# Swaps in a nanobody against a DUF3368 domain-containing protein

Target sequence: MPVVSDSTPLIHLAKIDRLELLREFFGEIIIPEAVYRECVLEGGNSEDALAIKNAKWIKVEKISDEKLKRALMLELDEGESEAIVLAIERNAELILIDDYDGREVARALGLKVVGTIGILLKAKLLGKIKSLREELERLKATGFWLSEEFYERILKETGEL

Starting nanobody (VHH): QVQLQESGGGLVQAGGSLRLSCAASGTTLSSRDQGWYRQAPGKEREFVATILPNGKTNYADSVKGRFTISRDNAKNTVYLQMNSLKPEDTAVYYCAVIKILDDLQPYWGQGTQVTVSS

Folding the sequences together gives this model.
Amino acid sequence: MPVVSDSTPLIHLAKIDRLELLREFFGEIIIPEAVYRECVLEGGNSEDALAIKNAKWIKVEKISDEKLKRALMLELDEGESEAIVLAIERNAELILIDDYDGREVARALGLKVVGTIGILLKAKLLGKIKSLREELERLKATGFWLSEEFYERILKETGEL
Amino acid sequence: QVQLQESGGGLVQAGGSLRLSCAASGTTLSSRDQGWYRQAPGKEREFVATILPNGKTNYADSVKGRFTISRDNAKNTVYLQMNSLKPEDTAVYYCAVIKILDDLQPYWGQGTQVTVSS
Repeated sequence: MPVVSDSTPLIHLAKIDRLELLREFFGEIIIPEAVYRECVLEGGNSEDALAIKNAKWIKVEKISDEKLKRALMLELDEGESEAIVLAIERNAELILIDDYDGREVARALGLKVVGTIGILLKAKLLGKIKSLREELERLKATGFWLSEEFYERILKETGEL
Repeated sequence: QVQLQESGGGLVQAGGSLRLSCAASGTTLSSRDQGWYRQAPGKEREFVATILPNGKTNYADSVKGRFTISRDNAKNTVYLQMNSLKPEDTAVYYCAVIKILDDLQPYWGQGTQVTVSS
């Protein structure tokens, strides 16, 4: 069963040099054309865009259901909409997505959801990263918003608080 | 829902061995990642070992070659064989089932004390 990703988890993990965690956990992942465009084509020569472009284990696939895409775009951006459509069409085991509205829509459609924070938490618990605190600080430095309440809770759950 | 019960802890002399068990109910361990973690007084909880559904394992550097994680799918139980124990291994040992969907919450056991005397 494939794993589908929206743009935000790819971009943020790439910016903190943790994109390879996705390969380690899931092997190959798939993304729709809109996500590739956002991550790679619109990112130019940035280090994160190049890392995503060069990741041979990230496959780009087309969606078929343009009507569902247009319906989802009433609430969601194009990347999120295509990621959800692709996840449905491929019977994805989960979708990687961070935006609150996108996560809620994905759940309502029966998809299993994981975000960037969930990937870092899994990495900590599997011993792939030494300090979740340090990774969360690096993530915040990329502009990823994280409430202090949630930050403290996940550090407590992993024994770092 | 998910419940984890550790056992097998106790007092042992340095150089000795112990085998910890973690019996699970409310989940099937063969389809989940499991891990062992430990916490000494006044210290943060630290990673010890993990096992994936496909059987792949990972260990903290401090225990490599001395500790072995394993799983018995028929008994729905994960184990930690601890050999060549050192006083530095003294801690409460916890098992966990790693489930990160939607909730970002692993399931933890209550822990079992391991004390290694010099």

Residues are numbered sequentially along each chain, not by an antibody scheme. Every structure and binding effect described here was computed, and none was measured.

The site centred on the target helix bearing Leu121, Lys122, Leu125 and Leu126. The nanobody's CDR1, CDR2 and framework gathered around Leu125 and Leu126, while CDR3 reached across the helix to the target's Lys112–Val114 loop and Arg107. Each round was compared with the parent, the best design up to that point.

## CDR3 and the residues around Leu125 and Leu126

Round 1 made the swap L101Y, and predicted affinity stayed about level. The tyrosine lay against the target's Lys112 as the leucine had, while the binder's Asp102 lost its close fit against Arg107. The larger ring brought no new partner, and the parent was kept.

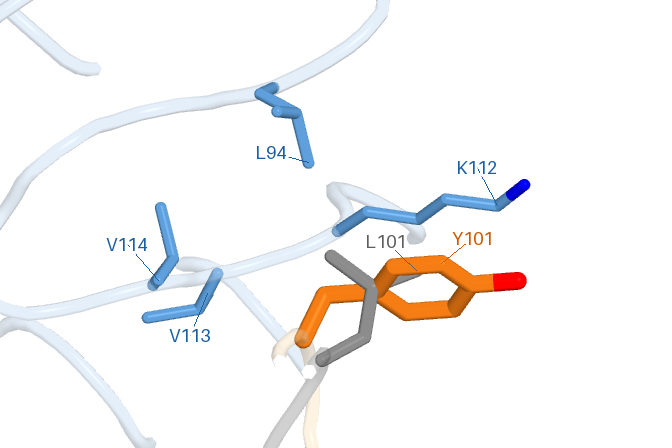
L101Y near the target's Lys112 and Val113, with the old side chain gray, the new one orange and target residues blue. Dashes in these pictures mark polar contacts in a single prediction; the discussion ignores those that don't recur across predictions.

Round 2 combined I98E, I100R and L101I, and the modelled interaction became far weaker. No reliable binding arrangement emerged. In the parent, Ile98 touched the target's Leu125 and Leu126, and Ile100 met Val114 and Lys122. Charges may have suited these largely nonpolar contacts poorly, but no single swap could be blamed.

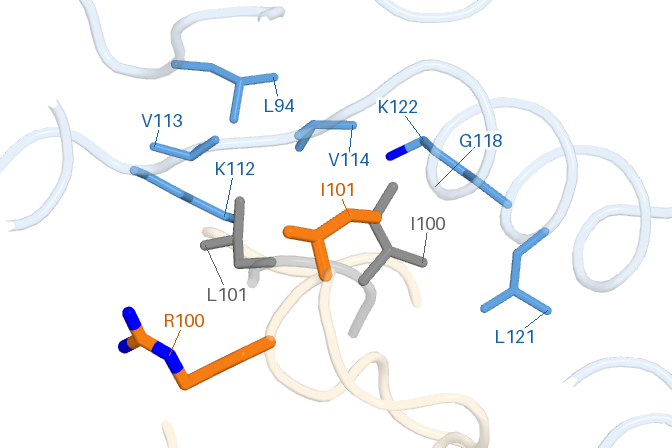
L101I and I100R beside the target's Lys112, Val114 and Lys122.

With T50N, I98V and L104Y in round 3, predicted affinity fell sharply. The nanobody could not be placed with confidence. Its Thr50 had rested against the target's Leu126, and its Leu104 against Gly118 and Leu121, where a tyrosine may have been too bulky.

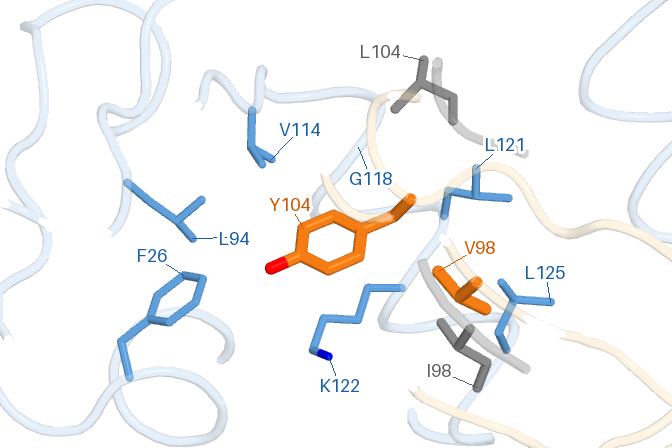
L104Y and I98V with the target's Gly118, Leu121 and Leu125.

Round 4, with T50N, I98L and P106D, was predicted to bind much worse. Again the placement was uncertain. All the replaced residues had touched the target's Leu125 or Leu126, and an aspartate at 106 could also have been repelled by nearby Glu157.

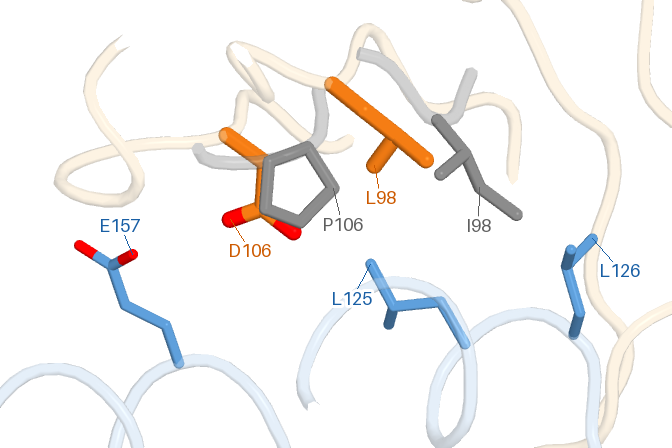
P106D and I98L near the target's Leu125, Leu126 and Glu157.

Round 5 introduced L52F, N58S and L104Q, and predicted affinity decreased. The model offered no dependable complex. A shorter serine might have missed the hydrogen bond from Asn58 to the target's Leu126 backbone, and glutamine put a polar group where Leu104 had met Leu121. Neither idea was tested separately.

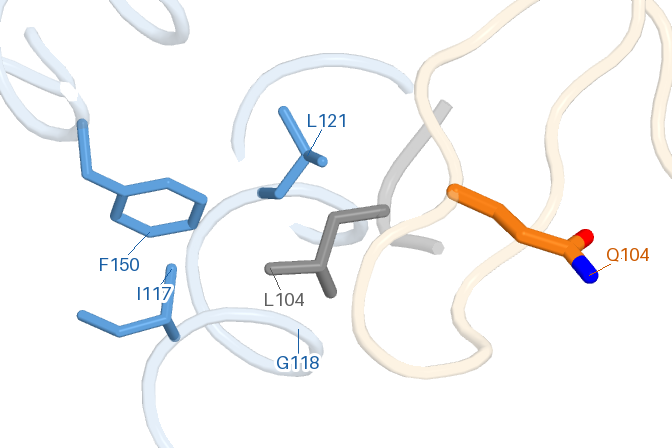
L104Q among the target's Ile117, Gly118, Leu121 and Phe150.

In round 6, T50N, L101R and P106R made the modelled interaction much weaker. No trustworthy pose remained to inspect. Arg101 would have brought positive charge toward the target's Lys112, and Arg106 replaced a rigid proline that had leaned on Leu125, though their effects could not be separated from that of T50N.

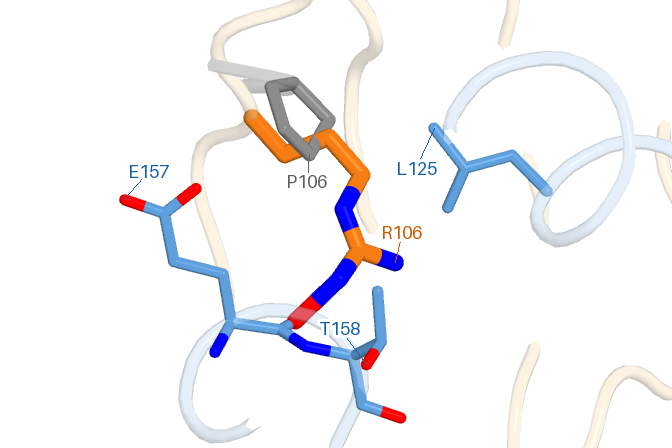
P106R near the target's Leu125, Glu157 and Thr158.

Round 7 tried I98V alone, and predicted affinity dropped steeply. Valine is only one carbon smaller than isoleucine, yet the binding mode became uncertain. The fit of Ile98 against the target's Leu125 and Leu126 therefore appeared exacting, and this swap could by itself have accounted for round 3.

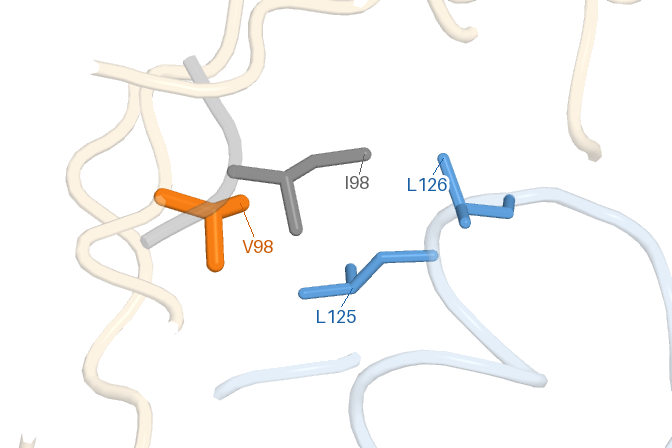
I98V next to the target's Leu125 and Leu126.

Round 8 made L52T, and the design was predicted to bind better. Leu52 in CDR2 had touched the target's Leu126, whereas the smaller, more polar threonine made no consistent contact. The contacts did not explain the gain. This design became the parent.

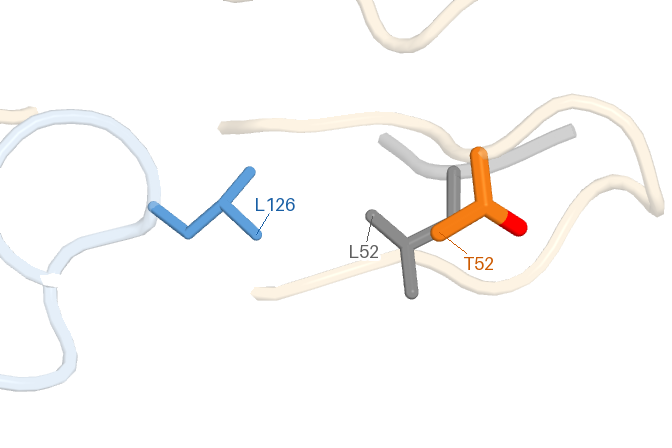
L52T beside the target's Leu126.

## CDR3 between Arg103 and the Gly118 helix

Round 9 added L104V, and predicted affinity rose substantially. In the current parent, Leu104 had lain against the target's Phe150, away from its starting position. Valine instead nestled among Val114, Gly118, Leu121 and Lys122. Glycine has no side chain, so this surface probably welcomed a compact hydrophobic group that let the loop sit close.

The neighbouring contacts shifted too. The binder's Asp103 took over the backbone hydrogen bond to Val113 from Asp102 and met Val114, while Asp102 gained a salt bridge with the target's Arg103. Ile100 let go of Lys122, and Leu101 loosened from Lys112. The swap was carried forward.

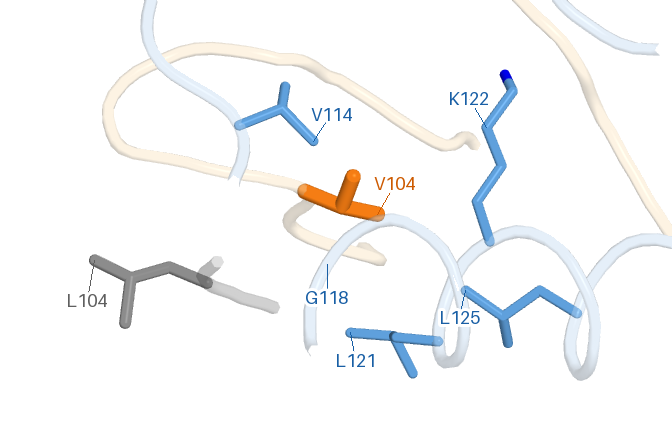
L104V with the target's Val114, Gly118, Leu121 and Lys122, the old binder overlaid on the new pose.

Round 10 brought D103N, V104F and P106L together, and the modelled interaction weakened greatly. Asn103 kept none of the aspartate's steady contacts, Phe104 reached only the target's Leu121, and Leu106 held Leu125 but lost Glu157. The binder's Asp102 also lost its bridge to Arg103, although Ile100 regained Lys122. The large ring may have pushed the loop out, but the swaps were confounded.

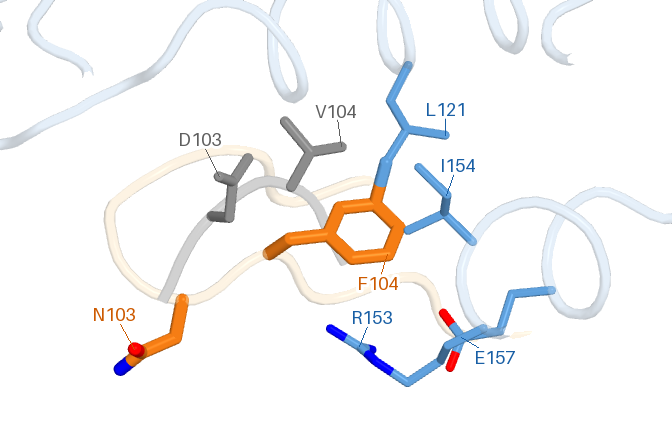
V104F and D103N with the target's Leu121, Ile154 and Glu157, the old binder overlaid on the new pose.

After D103G in round 11, predicted affinity fell. Glycine preserved the backbone hydrogen bond to the target's Val113. Gone were the aspartate's salt bridge with Arg103, its hydrogen bond to the Gly115 backbone and its contact with Val114, which the binder's Ile100 also lost. The carboxylate seemed to help anchor the loop, though glycine's flexibility may have added to the cost.

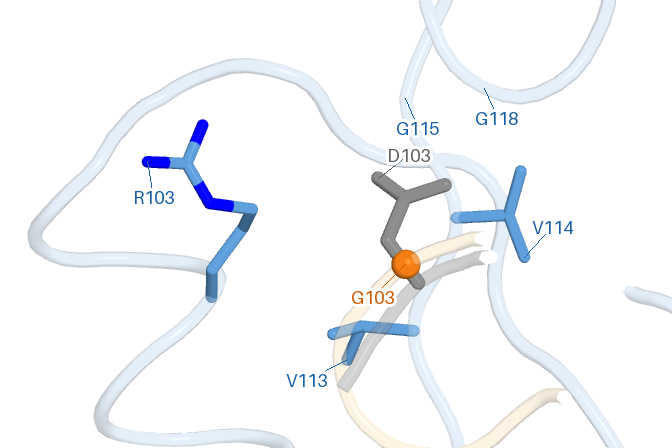
D103G near the target's Arg103, Val113, Val114 and Gly115.

Round 12 tested D102Y, which left predicted affinity essentially unchanged. Tyrosine still lay along the target's Arg107 but gave up the salt bridges with Arg103 and Arg107. Those charge pairs apparently added little, or the ring compensated for them. The parent stayed as it was.

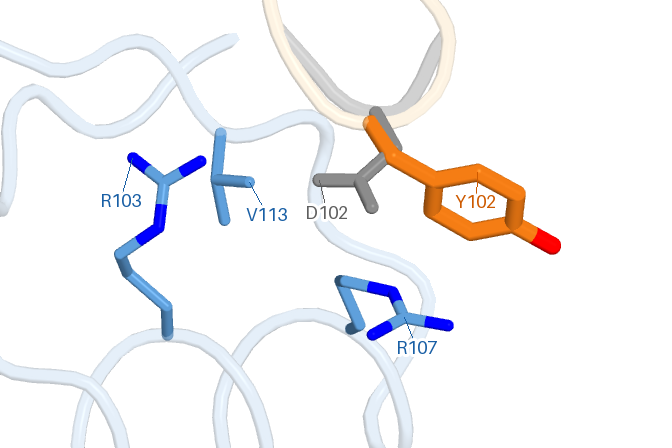
D102Y beside the target's Arg103 and Arg107.

In round 13, I100V, L101G and D102N increased predicted affinity. Val100 kept contact with the target's Lys112 but not Val114, and Asn102 stayed against Arg107 without the salt bridges. Leu101 had only grazed Lys112 and Val113, whereas Gly101 formed a backbone hydrogen bond with Val113. Glycine's conformational freedom may have allowed that pairing, but credit belonged to the set, which was carried into the new parent.

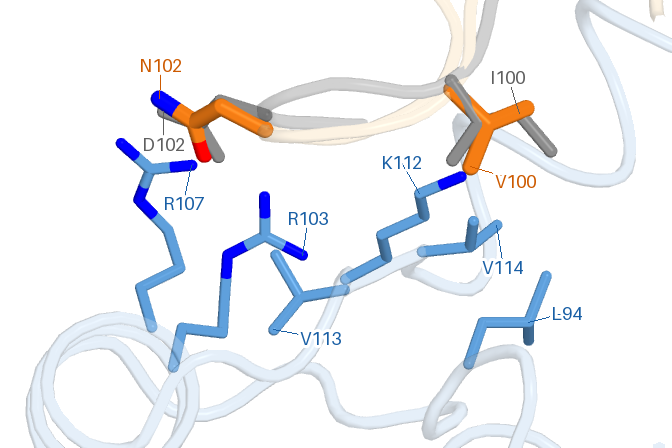
I100V and D102N with the target's Arg103, Arg107, Lys112 and Val114.

## Contacts along the Lys122–Leu126 stretch

Round 14 applied N58Q, G101D and P106K, and the result was predicted to bind far worse. No convincing complex was found. The swaps altered the binder's hydrogen bond partners for the target's Leu126 and Val113 backbones and removed the proline lying against Leu125 and Glu157. Any of these could have been responsible.

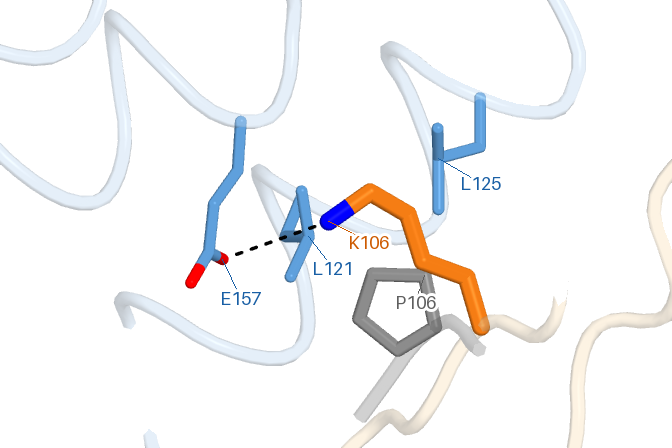
P106K near the target's Leu121, Leu125 and Glu157.

With D33Y in round 15, predicted affinity decreased markedly. The CDR1 tyrosine touched the target's Lys122 and Leu126 but could not reproduce the salt bridge from Asp33 to Lys122. A new hydrogen bond from the binder's Asn102 to Arg107 did not make up the difference. This charge pair appeared important, though the ring's bulk may also have hurt.

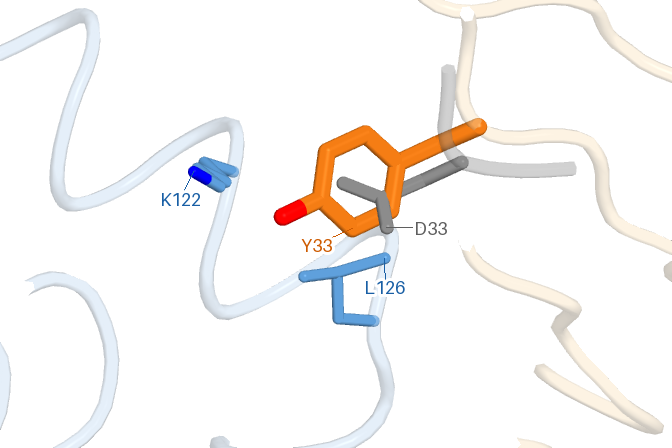
D33Y beside the target's Lys122 and Leu126.

## The interface as a whole

The best design was the parent from round 13, carrying L52T, I100V, L101G, D102N and L104V. It had a confidently modelled interface and was predicted to bind far better than the starting nanobody.

Final sequence: QVQLQESGGGLVQAGGSLRLSCAASGTTLSSRDQGWYRQAPGKEREFVATITPNGKTNYADSVKGRFTISRDNAKNTVYLQMNSLKPEDTAVYYCAVIKVGNDVQPYWGQGTQVTVSS

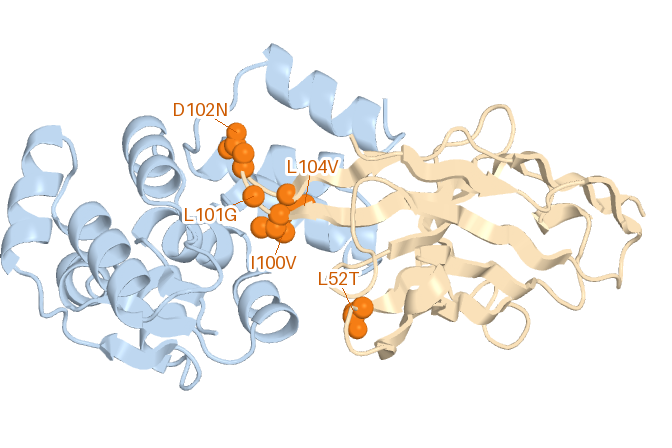
The final complex, with the target pale blue, the binder pale orange and side chains that differ from the start as orange spheres.

The predictions favored a closely fitted cover over the target's Leu125 and Leu126. Isoleucine at binder position 98 was the clearest requirement there, supported by Tyr37, Phe47, Thr50, Pro106 and Trp108. Hydrogen bonds from Tyr37, Asn58 and Trp108 to the target backbone edged this patch. At 52, threonine was preferred to leucine.

They also favored a compact hydrophobic valine at 104, over the target's Gly118, and aspartates at 33 and 103, facing Lys122 and Arg103. Position 102 did not need a charge, and Val100, Gly101 and Asn102 worked as a set that paired the loop's backbone with the target's Val113.

The predictions argued against shortening Ile98 or giving up Asp33 or Asp103. Aromatic or polar residues at 104, asparagine at 50 and replacements for Asn58 or Pro106 also accompanied weaker modelled binding, but only in combinations, so those warnings remained less certain.